The target, a bacterial transcriptional regulator of the MerR family, had the sequence: MTGKTMTIGLLARRFGLSRSTLLYYDSIGLLAPSGRSRANYRRYTEDDARRLEMICMYRQLGLSLSAIARILLSPPDSLREVLEKRLLELGREISQLREQQHVIIRMLNDDTLRDRYPVLDGQSWASLLRAAGLDDEGLVRWHKGFEKLSPLSHQEFLEGLGITGDEIDRIREWSRE

The starting design, a 63-residue minibinder, had the sequence: MAEEMFEYLESSDFSEEQKQMIENFKIAYNIVKEENGGTLSEEVEDAFEKLLEQLLEYFRSLQ

Here is the predicted structure of the unmutated complex.
């Protein structure tokens, strides 16, 4: 270690966290200080700060501390599994919020609102396909397969997701290539 | 799972347009299964079932 170190208070302020949050992270082994001063005060390195930056990023995505610990200990094996699970959870939350919207729209009894808030949406569908393991190339193959099987059904499905006609035209053009 | 729901729905009293949308959903789902070697995890199957349930509830609300 040849770099500068910082106190717990400085690190907490730098990331907008409380000192108790960092003490808790130390107590559960998520982020331990790399050293101690002569007075036995915690000292954090820039590597510790980079690790905290990653922790904060994953927390912003809504991951639990246990999920973050798994990623940090075994990144190649756990990252995909953790992120795919989070996508499914987000899809469920979006579906629940969408249901609330549709209840309100029914109470308002306004056909124009029903047209603007489709039951399914393209983002929820795409998130589900990614959670099923389809990467960008997989999503392209999915669209191409759908277009080859039934152009009419592909069109109607995309309309049912609330995708604009211009975007549907672009998607179907790519699907034919 | 989702396959069992599709079979049950064939006997439902939905309109022709609604039945076509359910069929389009079935096509969309089956292509995802083919991309994954014919099987999906229980969590992914449950998510497809929940999306289908939302579509069906919407159709019932129009009646």
């Amino acid at each position: 270690m040849t770099g500068k170190t910082m106190t717990i208070g400085l690190l907490a302020r730098r990331f907008g966290l409380s000192r108790s949050t960092l003490l808790y992270y130390d107590s559960i082994g998520l982020l331990a200080p790399s050293g101690r001063s002569r007075a036995n005060y915690r000292r954090y390195t820039e590597d510790d700060a980079r690790r905290l930056e990653m922790i904060c990023m994953y927390r912003q995505l809504g991951l639990s501390l246990s999920a973050i610990a798994r990623i940090l200990l075994s990144p190649p094996d756990s990252l995909r599994e953790v992120l795919e699970k989070r996508l499914l959870e987000l899809g469920r939350e979006i579906s629940q919020l969408r249901e609330q919207q549709h209840v309100i729209i029914r109470m308002l009894n306004d056909d124009t609102l029903r047209d603007r808030y489709p039951v399914l949406d393209g983002q929820s569908w795409a998130s589900l396909l990614r959670a099923a393991g389809l990467d960008d190339e997989g999503l392209v193959r999915w669209h191409k397969g759908f277009e080859k099987l039934s152009p009419l059904s592909h069109q109607e499905f995309l309309e049912g997701l609330g995708i604009t006609g211009d975007e549907i035209d672009r998607i179907r053009e790519w699907s034919r290539e | 799972m989702a396959e069992e729901m599709f079979e049950y729905l064939e006997s439902s009293d939905f309109s022709e347009e609604q039945k076509q949308m359910i069929e389009n959903f079935k096509i969309a789902y089956n292509i995802v299964k083919e991309e994954n070697g014919g099987t999906l995890s229980e969590e992914v199957e449950d998510a497809f079932e929940k999306l289908l349930e939302q579509l069906l509830e919407y159709f019932r609300s129009l009646q």

The site was a largely helical, hydrophobic surface built around target residues Leu120, Trp125, Leu128, Leu129, Trp142, Phe146 and Phe157. Binder helix 2 laid Phe25, Ile27, Ala28, Ile31 and Val32 against it, and helix 3 added Phe48 and Leu51. At the margins, binder Asn24 hydrogen-bonded to target Ser153 and Glu156, binder Glu35 formed a salt bridge with target Arg141, and binder Asn36 hydrogen-bonded to the backbone of target Ala132. All structures were modeled, so every effect on binding is a prediction and not a measurement. Each trial mutated the current lead, initially the starting design, and was compared with it.

The first trial put arginine in place of Ala47 and valine in place of Leu51, and predicted binding was far weaker. On helix 3, Ala47 had only grazed target Leu88 and Leu128, while Leu51 had rested against Leu120 and Trp125. The variant could not be placed reliably on the target, leaving the loss unexplained.

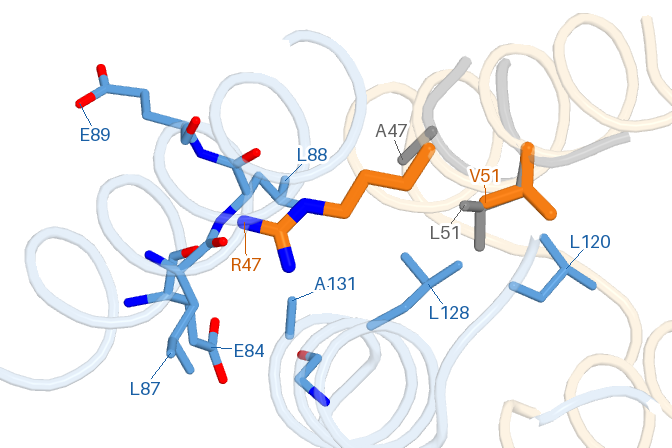
Arg47 and Val51 are overlaid on the earlier pose near target Leu120 and Leu128, with old side chains gray, new ones orange and target residues blue. Throughout, dashed lines are the polar contacts of just the one model drawn; the description keeps to bonds found in a majority of the models.

With tryptophan in place of both Glu35 and Asn36, predicted binding was much weaker. These mutations at the end of helix 2 removed the side chains that had bonded to target Arg141 and Ala132. No dependable pose emerged, possibly because two adjacent indole rings were too bulky for this margin.

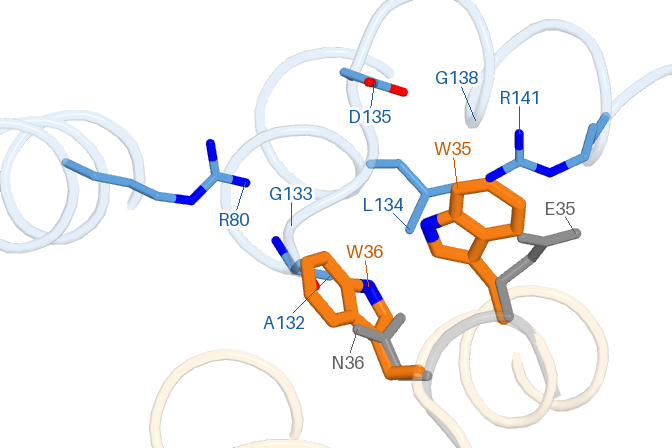
Trp35 and Trp36 are overlaid on the earlier pose beside target Ala132, Leu134 and Arg141.

The third trial combined alanine in place of Phe25 and Glu35, arginine in place of Ala28 and tryptophan in place of Leu51; predicted binding was far weaker. Ala28 had sat among target Trp125, Trp142, Phe146 and Phe157, a plausibly hostile setting for a long, charged residue, and Phe25 had covered Leu120, Trp125 and Phe157. With no trustworthy pose, the four effects could not be separated.

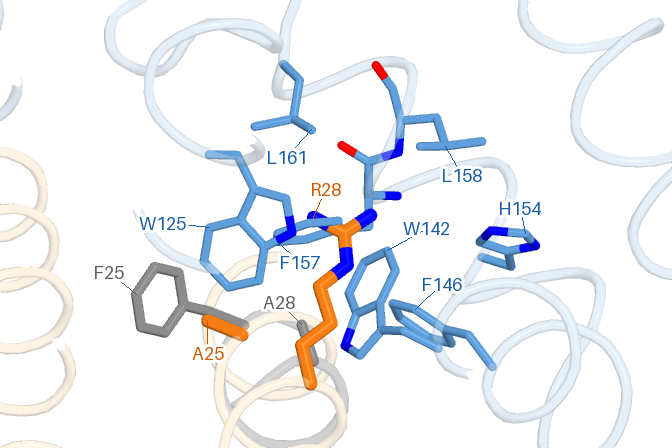
Arg28 and Ala25 are set on the earlier pose among target Trp125, Trp142 and Phe157.

Methionine in place of Asn36, together with arginine in place of Ala47, made predicted binding stronger. Met36 exchanged a hydrogen bond for packing along target Ala132, Gly133 and Leu134, and Arg47 lay against Leu128, which alanine had scarcely reached. The added nonpolar contact may have outweighed the loss of that bond and of another from binder Gln54 to the backbone of target Ser95. Both mutations were carried forward.

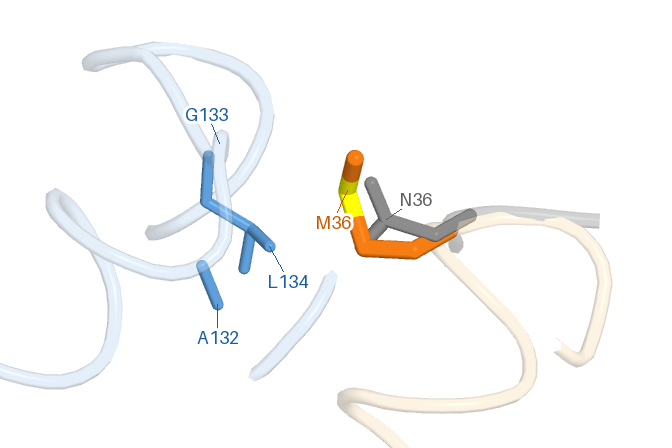
Methionine in place of Asn36 is shown with target Ala132, Gly133 and Leu134.

Leucine in place of Glu35 and valine in place of Leu51 also gave stronger predicted binding, and both entered the current lead. Leu35 gave up the salt bridge but still touched target Arg141 and gained Leu134 and Trp142, apparently extending the hydrophobic interface. Val51 kept target Leu120 and lost Trp125. The current lead now held both mutations from the first trial, so their effect evidently depended on the surrounding sequence.

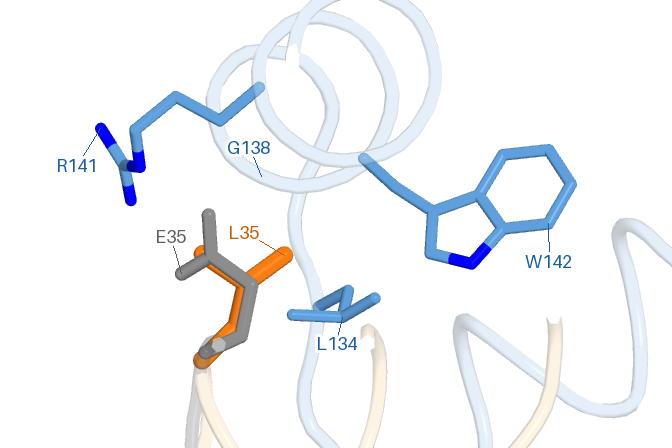
Leucine in place of Glu35 is shown with target Leu134, Arg141 and Trp142.

The sixth trial introduced glutamate in place of Ala28 and leucine in place of Arg47, leaving predicted binding much weaker. The binder's position became uncertain. Although Arg47 had contacted target Leu128, the likelier difficulty was a carboxylate forced among the aromatic rings around Ala28, where shedding water would be costly.

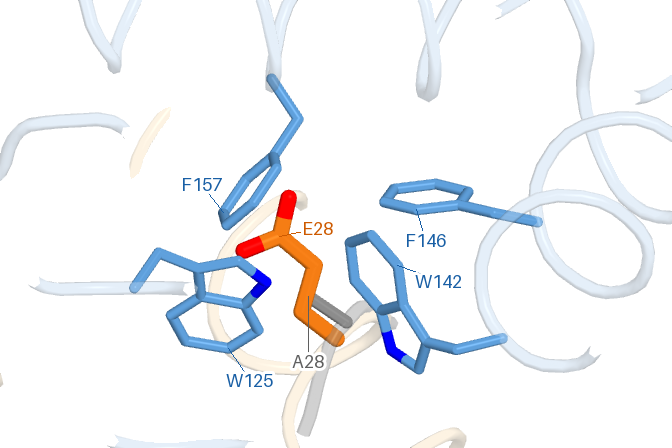
Glutamate in place of Ala28 is overlaid on the earlier pose among target Trp125, Trp142, Phe146 and Phe157.

For proline in place of Ile27 with arginine in place of Leu40, binding was predicted to be far weaker. Ile27 had leaned on target Phe146, whereas the loop residue Leu40 had only brushed Ala132. No reliable complex was obtained, but proline lacks a backbone amide hydrogen and may have distorted helix 2.

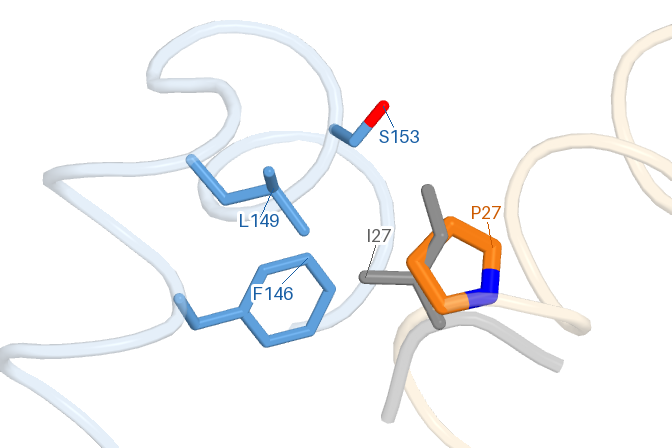
Proline in place of Ile27 is set on the earlier pose near target Phe146, Leu149 and Ser153.

Tyrosine in place of both Met36 and Phe48 produced much weaker predicted binding. Met36 had followed target residues Ala132 to Leu134, and Phe48 had covered Trp125 and Leu128. A rigid ring might have fitted the first site poorly, or a hydroxyl the second, but the pose was too uncertain to tell.

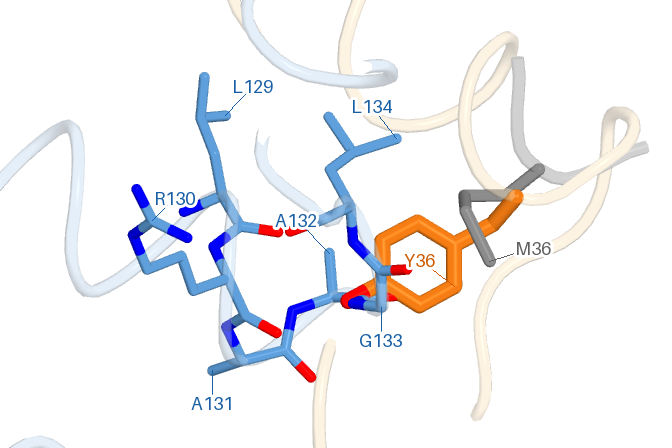
Tyrosine in place of Met36 is overlaid on the earlier pose beside target Ala132, Gly133 and Leu134.

The ninth trial used isoleucine in place of Phe25, tyrosine in place of Phe48, arginine in place of Lys50 and glycine in place of Glu57. Predicted binding was far weaker. Ile25 retained target Phe157 but lost Leu120 and Trp125, while Tyr48 kept its predecessor's partners. Neither Arg50 nor Gly57 engaged the target steadily, though glycine can destabilize a helix. New contacts from binder Val44 to target Ala131 and from binder Arg47 to target Ser127 did not compensate.

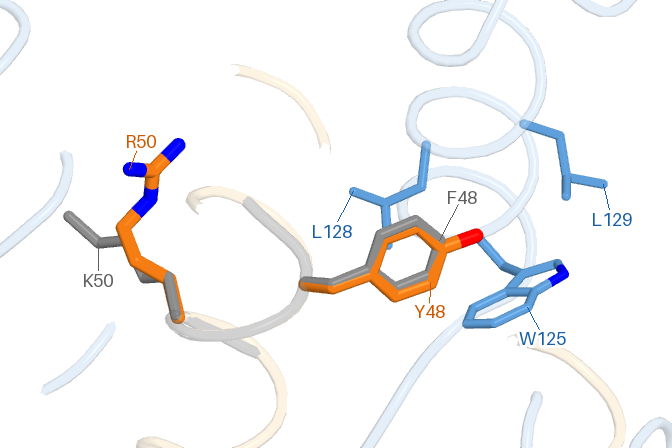
Tyr48 and Arg50 appear with target Trp125, Leu128 and Leu129, with the old binder overlaid on the new pose.

Glutamine in place of both Ser12 and Met21, valine in place of Ile31 and lysine in place of Gln54 yielded stronger predicted binding. The pose shifted, and Gln21 met target Tyr117 through packing and a backbone hydrogen bond, where methionine had made no steady contact. Val31 kept target Trp142 and traded Phe146 for Gly145, Lys54 settled against Val119, and Gln12 remained outside the interface. Binder Ala28 stopped packing against target Trp142 but kept its backbone hydrogen bond. All four mutations were retained, though none could be credited alone.

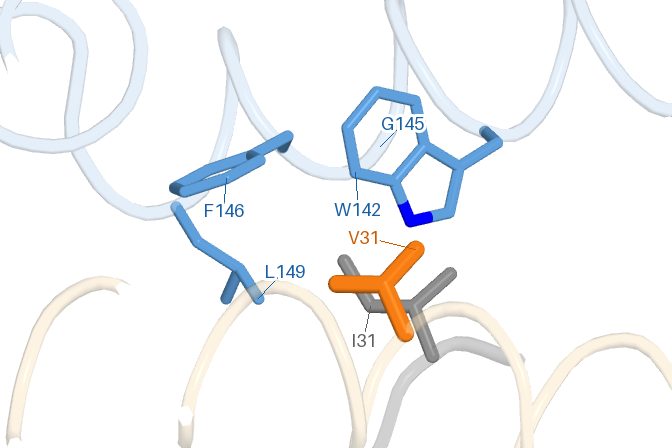
Valine in place of Ile31 is shown with target Trp142, Gly145 and Phe146.

Next came serine in place of Glu16 and Asn24, methionine in place of Lys54 and histidine in place of Tyr58, and predicted binding was weaker. In a shifted pose, Ser24 touched target Phe157 but lacked the hydrogen bonds to Ser153 and Glu156, a plausible cost of its shorter reach. Met54 stayed on target Val119, His58 moved there from Pro118, and Ser16 made no lasting contact.

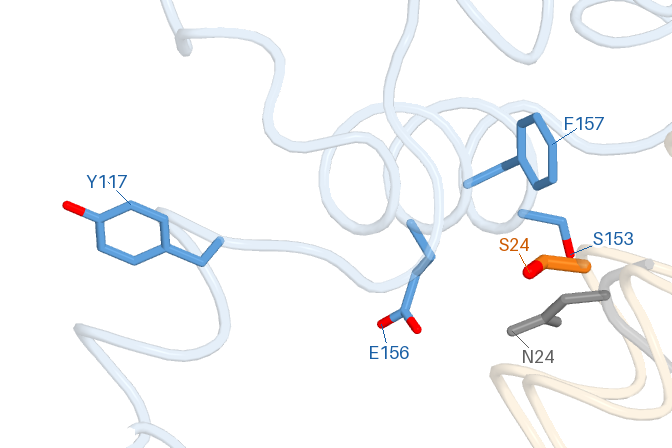
Serine in place of Asn24 is shown with target Ser153, Glu156 and Phe157.

With asparagine in place of Met36 and tryptophan in place of Phe48, predicted binding became much weaker. Asn36 only skimmed target Ala132 and Leu134, without recovering its original hydrogen bond. Trp48 still met target Trp125 and Leu128, but the binder moved and its Val32 lost target Leu129. Both the poorer packing and the larger ring may have contributed.

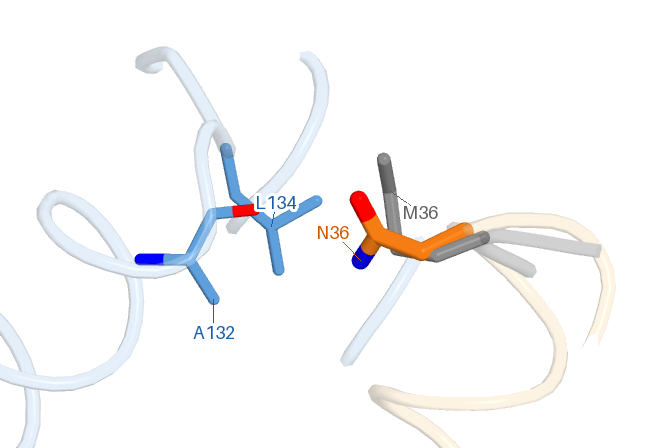
Asparagine in place of Met36 appears near target Ala132 and Leu134, with the old binder overlaid on the new pose.

The thirteenth trial put leucine in place of Phe25, tyrosine in place of Ala28, isoleucine in place of Lys54 and serine in place of Leu55. Far weaker binding was predicted, with no credible pose. Tyrosine probably overfilled the space between target Trp125, Phe146 and Phe157, although the other mutations also altered side chains that had contacted Pro118, Val119 and Leu120.

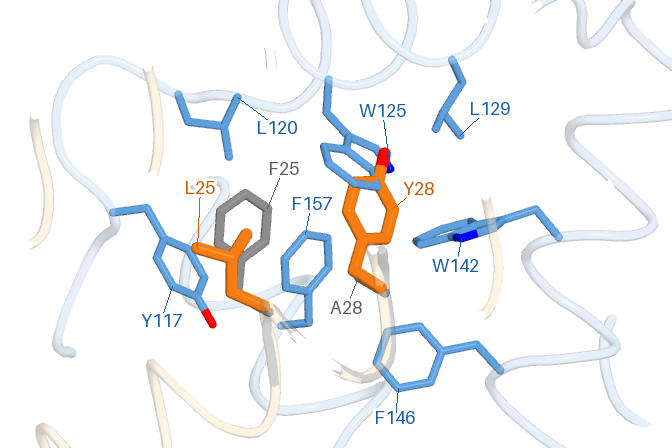
Tyr28 and Leu25 are set on the earlier pose among target Leu120, Trp125, Phe146 and Phe157.

Methionine in place of Gln20, serine in place of Ala28, isoleucine in place of Val32 and lysine in place of Arg47 made predicted binding much weaker. Binder positions 28, 32 and 47 kept their partners and Met20 remained marginal, though the pose shifted and binder Lys54 left target Val119. The contacts explained little of so large a loss; a buried hydroxyl or slight crowding were possibilities.

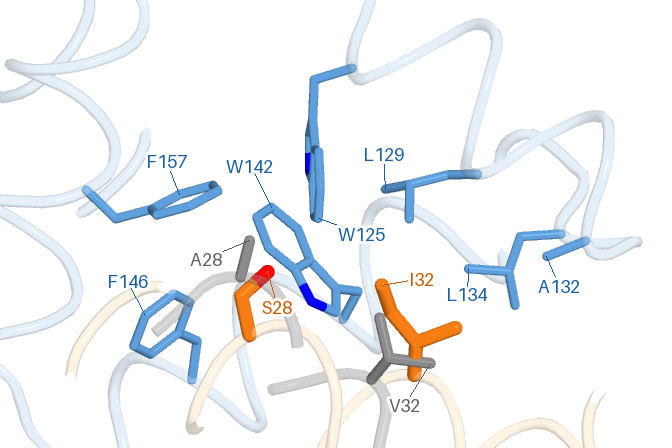
Ser28 and Ile32 are shown with target Trp125, Leu129, Trp142 and Phe146.

When lysine stood in place of Ala28 and tryptophan in place of Val32, predicted binding was far weaker. Both original residues had faced target Trp125, with Val32 also contacting Leu129 and Trp142. The complex could not be modeled with confidence, consistent with there being little room for bulk or charge beneath helix 2.

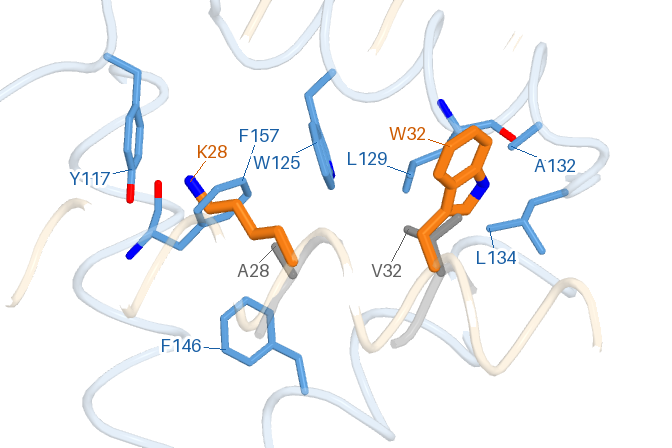
Lys28 and Trp32 are overlaid on the earlier pose near target Trp125, Leu129 and Phe146.

The sixteenth trial placed histidine in place of Arg47, alanine in place of Phe48, phenylalanine in place of Val51 and arginine in place of Lys54; predicted binding was much weaker. Ala48 lost target Trp125 and hardly reached Leu128. Helix 3 gained other target contacts, including His47 with Ser127, Phe51 with Ser124 and an Arg54 salt bridge with Asp121. As the pose shifted, however, binder Phe25, Val32 and Leu35 lost target Leu120, Leu129 and Leu134, respectively, suggesting that peripheral gains could not replace central packing.

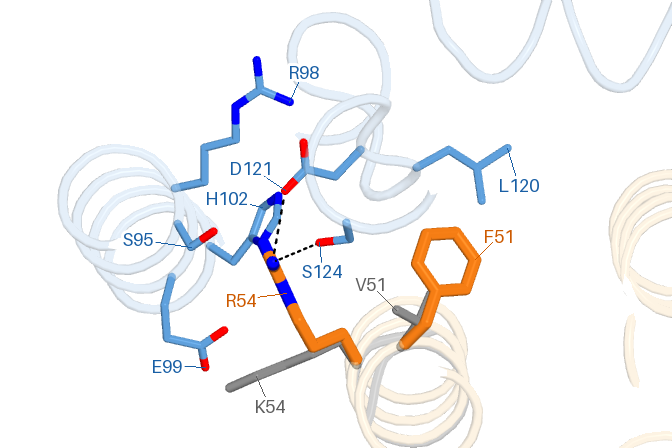
Arg54 and Phe51 appear near target Leu120, Asp121 and Ser124, with the old binder overlaid on the new pose.

Aspartate in place of Gln21 and serine in place of Val32 led to far weaker predicted binding. Asp21 no longer engaged target Tyr117, and Ser32 offered a hydrogen bond to Trp142 instead of packing against Trp125, Leu129 and Trp142. In the altered pose, binder Ala28 regained packing with target Trp142, but binder Phe25 lost Trp125. The new bond was apparently poor compensation for the lost contacts.

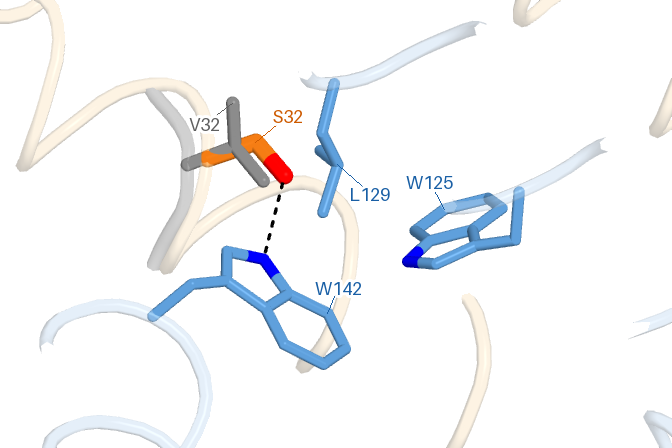
Serine in place of Val32 appears among target Trp125, Leu129 and Trp142, with the old binder overlaid on the new pose.

The best design overall came from the tenth trial and had the sequence: MAEEMFEYLESQDFSEEQKQQIENFKIAYNVVKELMGGTLSEEVEDRFEKVLEKLLEYFRSLQ

It differed from the start by Gln12, Gln21, Val31, Leu35, Met36, Arg47, Val51 and Lys54. Its predicted binding was far stronger than that of the starting design, and its interface was modeled with confidence.

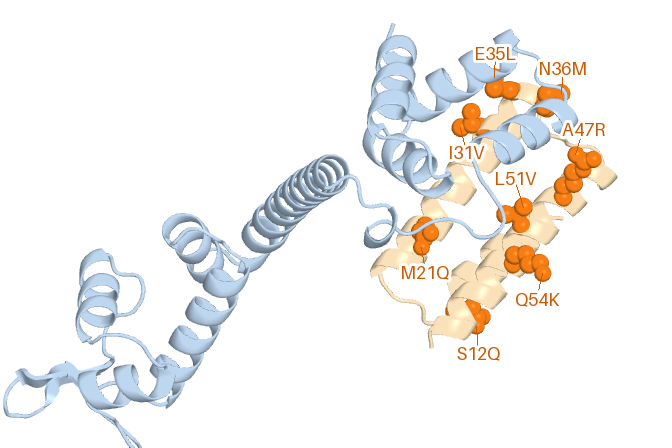
The final complex is shown with the target pale blue, the binder pale orange and the mutated side chains as orange spheres.

Taken together, the predictions favored a closely fitted hydrophobic face on binder helix 2: phenylalanine at 25 across target Leu120, Trp125 and Phe157, alanine at 28 among the aromatic rings, isoleucine at 27 and valines at 31 and 32. Leucine at 35 and methionine at 36 extended this face to the target loop around Leu134. On helix 3, they favored phenylalanine at 48 against target Trp125 and Leu128, supported by Arg47, Val51 and Lys54. Amide side chains suited the rim, with binder Gln21 at target Tyr117 and binder Asn24 at target Ser153 and Glu156.

Because mutations always came in groups, these preferences remained inferences. The predictions disfavored designs with anything larger than alanine at 28, a smaller residue at 25, a polar or bulkier one at 32, aromatic rings at 36, a substitute for Phe48 or a proline within helix 2. New polar bonds did not rescue designs that had lost packing at the hydrophobic center.